Student: The target is the bacterial addiction module toxin RelE: MENVYKVELTRKARRNLNKIPQRITDNFWIWVEDVEMSGVRVARKTKSYHDEPLQGKRFGQRSIRLNQSYRAFYREKNNGVVELIEVLEINKHDY

The starting antibody Fv is: VH: QVQLVQSGAEVKKPGASVKVSCKASGYTDEFSMISWVRQAPGQGLEWMGWIFMEFDQTSYNQKLQGRVTMTTDTSTSTAYMELRSLRSDDTAVYYCARGIFFTAAQFPYWGQGTLVTVSS VL: DIVMTQSPDSLAVSLGERATINCKSSQSYSYPRPSRNLITWYQQKPGQPPKLLIYWGSARYSGVPDRFSGSGSGTDFTLTISSLQAEDVAVYYCQSYRVPQQTFGQGTKLEIK

The two are predicted to dock like this:
Amino acid sequence: MENVYKVELTRKARRNLNKIPQRITDNFWIWVEDVEMSGVRVARKTKSYHDEPLQGKRFGQRSIRLNQSYRAFYREKNNGVVELIEVLEINKHDY
Amino acid sequence: QVQLVQSGAEVKKPGASVKVSCKASGYTDEFSMISWVRQAPGQGLEWMGWIFMEFDQTSYNQKLQGRVTMTTDTSTSTAYMELRSLRSDDTAVYYCARGIFFTAAQFPYWGQGTLVTVSS
Amino acid sequence: DIVMTQSPDSLAVSLGERATINCKSSQSYSYPRPSRNLITWYQQKPGQPPKLLIYWGSARYSGVPDRFSGSGSGTDFTLTISSLQAEDVAVYYCQSYRVPQQTFGQGTKLEIK
């Protein structure tokens, strides 16, 4: 099973990052660094990210925690790329 | 193939500001980090900061004491570095560099350098 | 802050001989396995911008001759030129990064003996 090091962002994810407080995007870039240096399969071993597979409408996606309120949603594409789909504040939008 | 073309040499007096431009041509990736690095005569390389082309995301070298501002103009594929309150020890060649990954500092693309001379 | 210390500050090596340049970081990343190193090596000739030689500690950039190699782990890294050529006269820099910082070593001047 091959590790993936390359990260890409959707247009939605880029828009999200421009609107989110810097302390949250700093945490996002730290995770991206871990992926680019160690690969996503190794980055998942970091417990504080809480990297979890998703179900339902997000089947095939995974999430990481950037803090108590913010999540980044991503998938591994068949071409060997980690695609960042979006970054959301969960409590503000879910409930 | 990416080329970075910087603005021309400048001569400034202490206390003034300078704004150096770095225009990319050829294929560019909108998520690439742009790093600014300077080199005083006969000295090593000093990292000044980085900016992403499409994000208002920056980080600056704290040794510059808040004197630096980096901006971009995506419509012209141009990055800018402004250094304020110039001192004689700011005399250096100023480079922009661009990478191929978001965070990894691997810069195959460098501008030609811009000499900024600060003299009284 | 990460400090990158190169040694020696300068060296002279005969044509065709091996040149070794060392770089030590004040901090190490802890990456379980398999991991790429955070170290990048540049070559700079007078009046020119730096040129990328080695990234991820040991990966050779496109067009870089195979006499250039990078190695090391933890805090200790090495650039090796296995058979020095005249065109290799330059200053060599190591660089580390950890978001949000980037740090260069002070440089090592390489001359023909």

Tutor: Every structure and outcome here comes from computation, not from measurement.

Student: Numbering each chain sequentially, what comes of heavy-chain F101Q, T103Y and A104L?

Tutor: The variant is predicted to bind better and becomes the incumbent. The starting design cannot be placed reliably on the target. Now heavy-chain Y103 lies against target W29, V32 and E33, Q101 against E36, and L104 against E36 and M37. The backbones of Y103 and L104 also hydrogen-bond to E36, so CDR-H3 seems to anchor on this helix, though no single replacement can be credited.

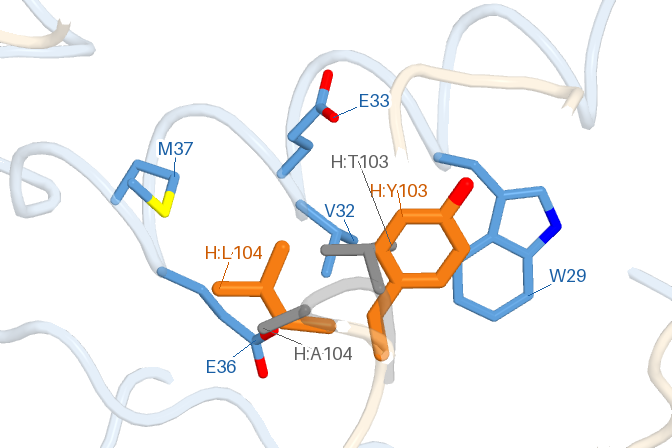
Heavy-chain T103Y and A104L near target W29, V32, E33, E36 and M37, with old side chains gray, new ones orange and target residues blue. In every panel, a dashed line is a polar contact in that particular model; some don't hold up in repeat predictions, and the text doesn't count them.

Student: What about heavy-chain F31Y and F55H with light-chain P32I?

Tutor: That is predicted to bind far worse, with no dependable placement. In the incumbent, both phenylalanines touch target L9 and R14, and F55 also reaches W29. More polar rings may suit that patch poorly, but light-chain P32, despite lacking a lasting contact, could matter for loop shape.

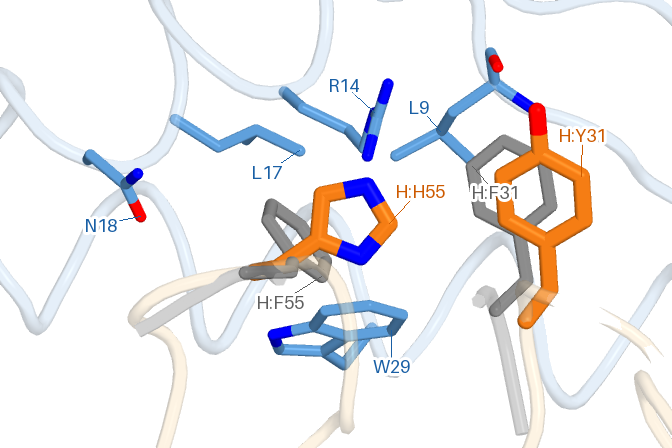
Heavy-chain F55H and F31Y, overlaid on the earlier pose, with target L9, R14, L17, N18 and W29.

Student: And heavy-chain E30I and Y103E with light-chain V99I?

Tutor: Predicted binding is far worse, and the pose becomes uncertain. Heavy-chain E30 can no longer form its salt bridge to target R14, while E103 would bring negative charge near target E33 and E36. Light-chain V99, nestled against target W29, I30 and E33, also grows. Any of these could be responsible.

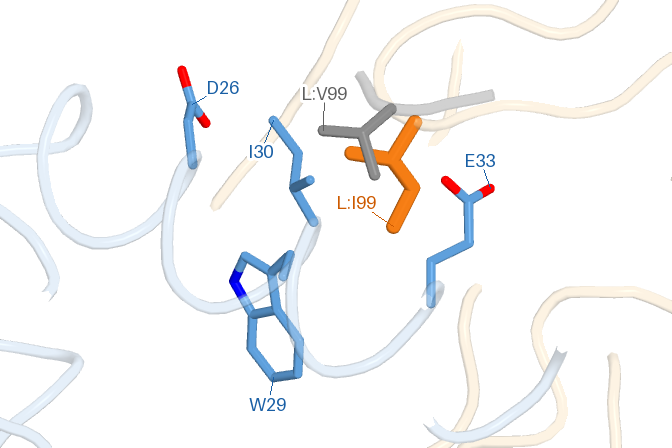
Light-chain V99I beside target D26, W29, I30 and E33.

Student: Next are heavy-chain Q101V and light-chain P34S and R98I.

Tutor: They are predicted to bind far worse, leaving no trustworthy pose. In the incumbent, heavy-chain Q101 touches target E36, light-chain P34 touches Y5, and light-chain R98 forms a salt bridge with E33. Removing a positive charge opposite this acidic helix is a plausible cause.

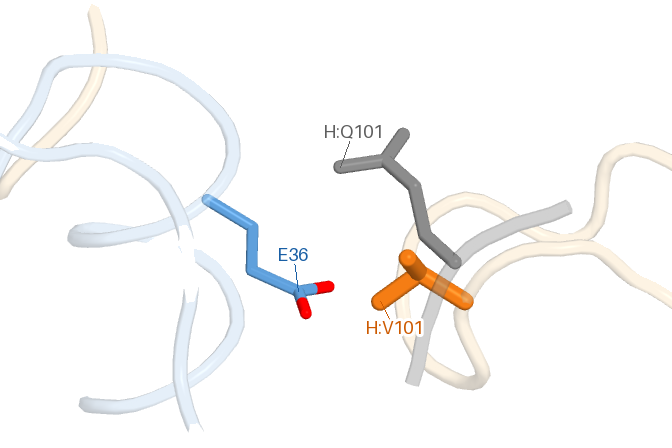
Heavy-chain Q101V, overlaid on the earlier pose, with target E36.

Student: How do heavy-chain F102L and Y103V fare?

Tutor: This pair is predicted to bind better and is carried forward. Heavy-chain L102 keeps target W29 and V32, trades L9 for V7, and adds a backbone hydrogen bond to E36. V103 retains the tyrosine's contacts, so smaller hydrophobic side chains may let the loop sit closer. In CDR-H2, Q57 moves its hydrogen bond from target N18 to T25, and the D56 backbone picks up N18.

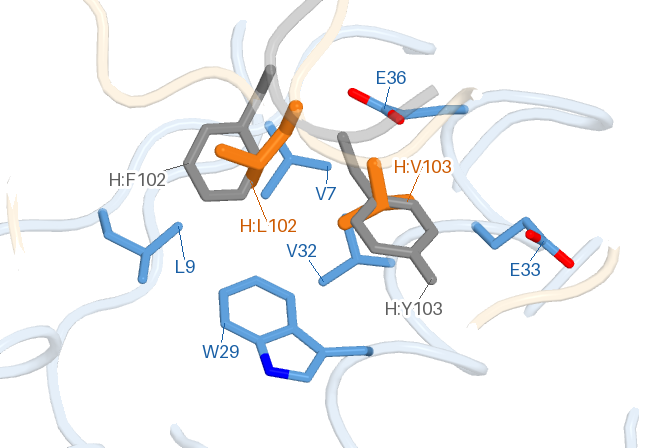
Heavy-chain F102L and Y103V among target V7, L9, W29, V32, E33 and E36.

Student: What happens with heavy-chain F31V and L102Y?

Tutor: The design is predicted to bind worse. Heavy-chain V31 only grazes target R14, where phenylalanine covered both L9 and R14. Y102 reaches target E8 and L9 and hydrogen-bonds to the L9 backbone, but lets go of V32. The new bond apparently does not offset the lost packing.

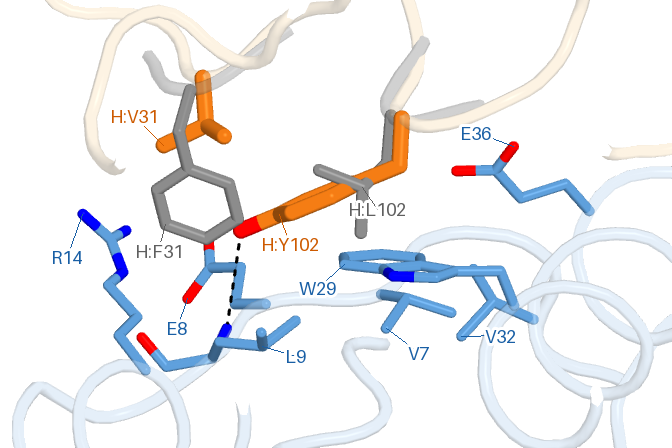
Heavy-chain L102Y and F31V with target V7, E8, L9, R14, W29, V32 and E36.

Student: Then heavy-chain L102H with light-chain Y31F and R98D?

Tutor: Far worse binding is predicted, without a reliable arrangement. Light-chain R98 bridges target E33 and D34 in the incumbent, and aspartate would likely repel both. Light-chain Y31 loses the hydroxyl available to bond with D34, and heavy-chain H102 brings polarity to a hydrophobic patch.

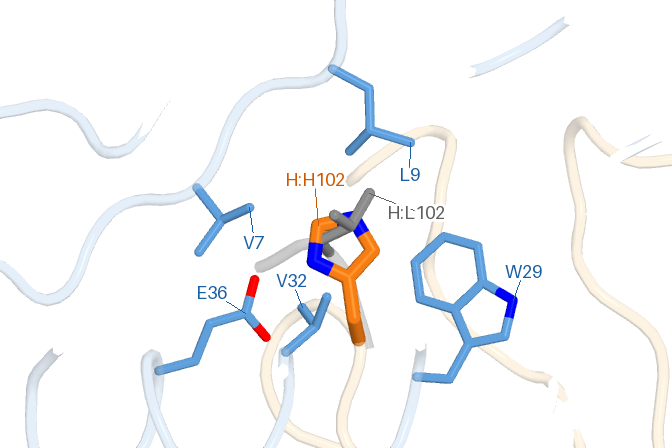
Heavy-chain L102H near target V7, L9, W29, V32 and E36.

Student: What of heavy-chain F31Y and L102S with light-chain R98L?

Tutor: This too is predicted to bind far worse and cannot be placed with confidence. Serine is probably too small and polar to cover target V7, W29 and V32, and light-chain L98 cannot form salt bridges. Heavy-chain F31Y, at target L9 and R14, again appears in a losing set, but its share is unknown.

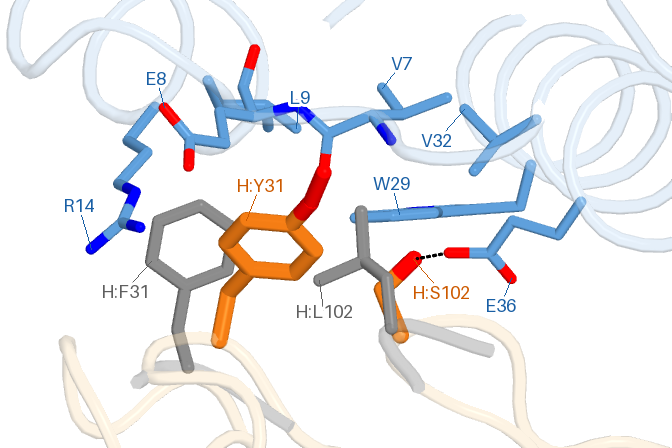
Heavy-chain F31Y and L102S with target V7, E8, L9, R14, W29, V32 and E36.

Student: Suppose the replacements are heavy-chain F31W and L102W.

Tutor: The prediction is worse binding. Heavy-chain W31 keeps target R14 but loses L9, while W102 reaches L9, hydrogen-bonds to the V7 backbone and gives up V32. Farther away, heavy-chain Q57 loses its bond to target T25, and light-chain P34 and L38 lose Y5 and E33, respectively. The bulky rings may shift the whole antibody.

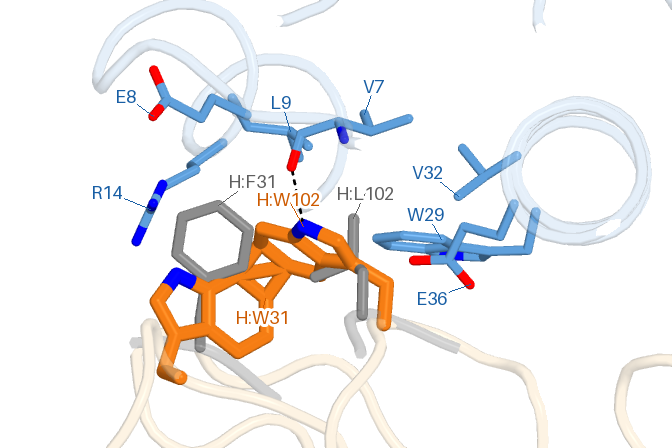
Heavy-chain L102W and F31W with target V7, E8, L9, R14, W29, V32 and E36.

Student: What do light-chain Y31Q and L38Y do?

Tutor: They give a new incumbent, predicted to bind better. Light-chain Q31 merely brushes target D34 and S38, surrendering the tyrosine's hydrogen bond to D34. Y38 takes over that bond while keeping leucine's contacts with target E33 and M37, and light-chain Y97 now meets M37 too. Better enclosure of the methionine may outweigh contacts lost elsewhere with target W29 and Y5.

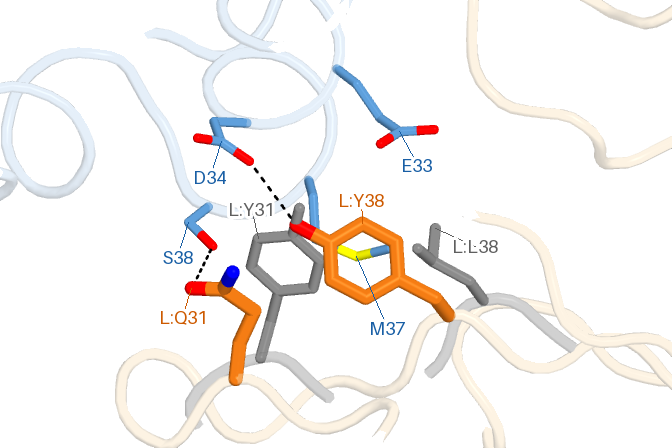
Light-chain L38Y and Y31Q beside target E33, D34, M37 and S38.

Student: How about heavy-chain F52G, S59T and L104I?

Tutor: The variant is predicted to bind far worse, and its position is unresolved. Glycine removes the ring resting on target W29, and isoleucine branches next to a backbone that bonds to target E36, possibly disturbing the fit there and at M37. Heavy-chain S59 only skims target Q22, making it a weaker suspect.

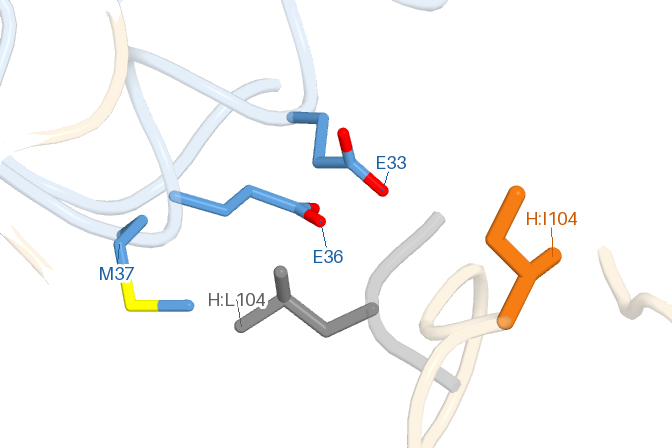
Heavy-chain L104I, overlaid on the earlier pose, with target E33, E36 and M37.

Student: And light-chain P34S with V99T?

Tutor: Predicted binding is about the same, so the incumbent stays. Threonine, shaped like valine, keeps target W29, I30 and the backbone bond to E33, and swaps packing against E33 for another hydrogen bond. Light-chain S34 has less contact with target S38 than proline does. Small gains and losses may cancel.

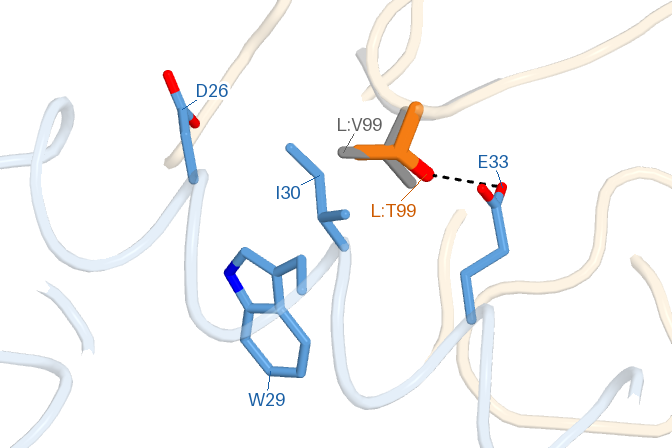
Light-chain V99T beside target D26, W29, I30 and E33.

Student: What follows from heavy-chain F31D and F52Y?

Tutor: The pair is predicted to bind far worse. Heavy-chain D31 turns a packing contact with target R14 into a salt bridge, and Y52 still meets W29. However, heavy-chain Q57 leaves target T25 for W29, and the T58 backbone loses its bond to Q22. The added hydroxyl may displace CDR-H2.

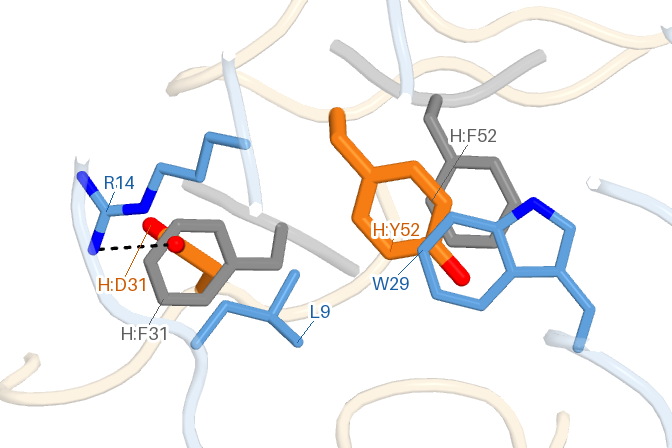
Heavy-chain F31D and F52Y with target L9, R14 and W29.

Student: And heavy-chain F31D and F55I with light-chain Y38H?

Tutor: This combination is predicted to bind better and takes over as incumbent. Heavy-chain D31 again pairs with target R14, which points toward F52Y as the previous trial's problem. Heavy-chain I55 keeps target R14 and W29 but drops L17, while its neighbors D56 and Q57 gain packing against N18 and W29. Light-chain H38 holds target E33 and M37 without the D34 hydrogen bond, so that bond looks dispensable.

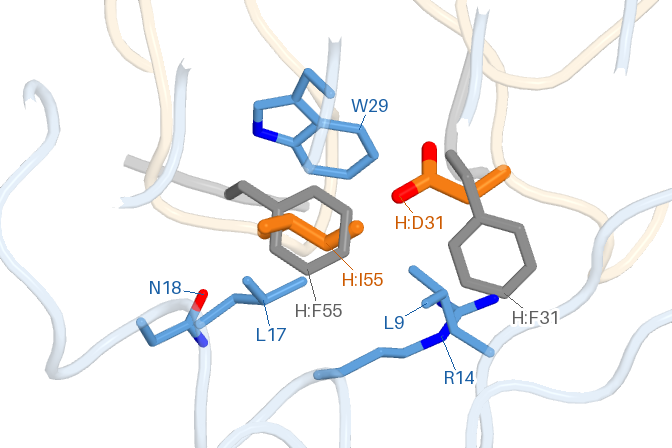
Heavy-chain F55I and F31D with target L9, R14, L17, N18 and W29.

Student: What about heavy-chain E30P and T58I?

Tutor: Little changes in predicted binding, and the incumbent remains. Heavy-chain P30 gives up a salt bridge, by now with target K6, and I58 is only faintly in touch with Q22, where threonine made a backbone hydrogen bond. Neither interaction seems essential.

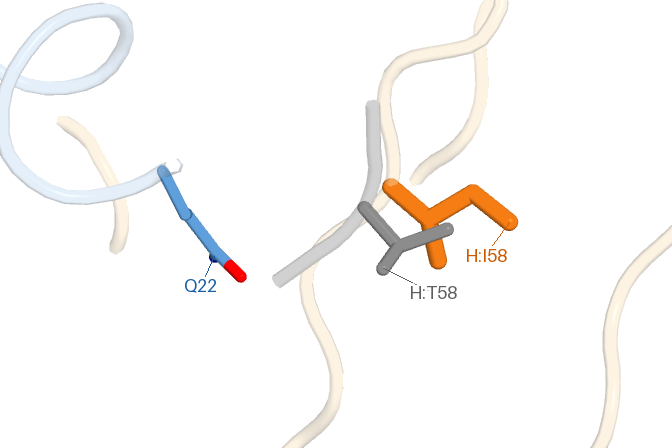
Heavy-chain T58I beside target Q22.

Student: How do heavy-chain Q101R and L102N turn out?

Tutor: They are predicted to bind far worse, with no convincing pose. Arginine might seem a good partner for target E36, which Q101 touches, but asparagine puts a polar amide where leucine covers target L9, W29 and V32. That cost may dominate, though the two effects cannot be separated.

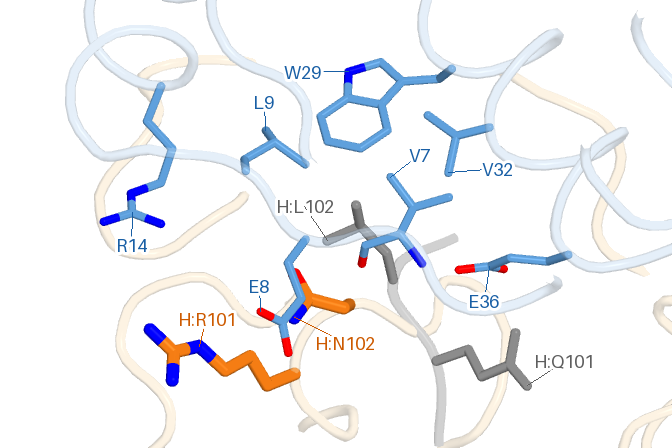
Heavy-chain L102N and Q101R with target V7, E8, L9, R14, W29, V32 and E36.

Student: And heavy-chain F52Y and Q57H with light-chain Q102P?

Tutor: Binding is predicted to be far worse, and no placement is secure. Heavy-chain Q57 hydrogen-bonds to target T25 and the L17 backbone, which a stiffer histidine may not manage. Heavy-chain F52Y, at target W29, is again suspect. Light-chain Q102 has no consistent contact, but proline could distort CDR-L3.

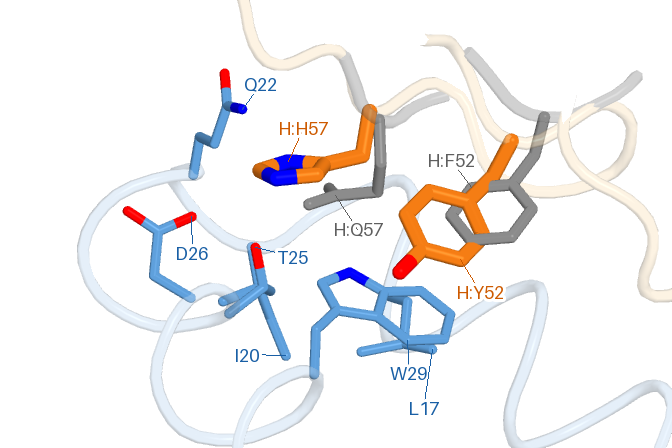
Heavy-chain Q57H and F52Y, overlaid on the earlier pose, with target L17, I20, Q22, T25, D26 and W29.

Student: Which design is best overall?

Tutor: The incumbent carrying heavy-chain F31D, F55I, F101Q, F102L, T103V and A104L, with light-chain Y31Q and L38H. It is predicted to bind far better than the start, with moderate confidence in its interface.

Its sequence is: VH: QVQLVQSGAEVKKPGASVKVSCKASGYTDEDSMISWVRQAPGQGLEWMGWIFMEIDQTSYNQKLQGRVTMTTDTSTSTAYMELRSLRSDDTAVYYCARGIQLVLAQFPYWGQGTLVTVSS VL: DIVMTQSPDSLAVSLGERATINCKSSQSYSQPRPSRNHITWYQQKPGQPPKLLIYWGSARYSGVPDRFSGSGSGTDFTLTISSLQAEDVAVYYCQSYRVPQQTFGQGTKLEIK

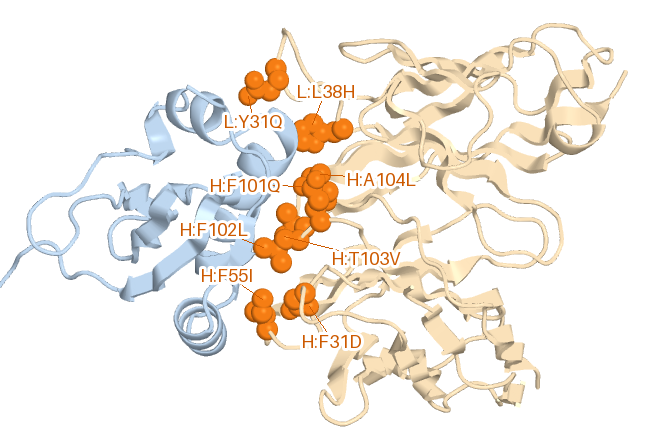
The final complex, with the target pale blue, the binder pale orange and side chains that differ from the start as orange spheres.

Student: What does this target want from a binder?

Tutor: The predictions favor hydrophobic cover around target W29, supplied by heavy-chain F52, I55, L102 and V103 and light-chain V99, where threonine also appears tolerated. The backbones of heavy-chain 102 to 104 hold target E36, while heavy-chain L104 and light-chain R36, H38, W56 and Y97 surround M37.

Around that core they favor complementary charges: light-chain R98 opposite target E33 and D34, and heavy-chain D31 and E54 opposite R14. Heavy-chain Q57 provides an amide for target T25 and the L17 backbone.

They disfavor designs that replace light-chain R98 or heavy-chain F52, or that trade heavy-chain L102 for a polar or bulky side chain. Since every replacement comes with others, these are patterns rather than isolated effects.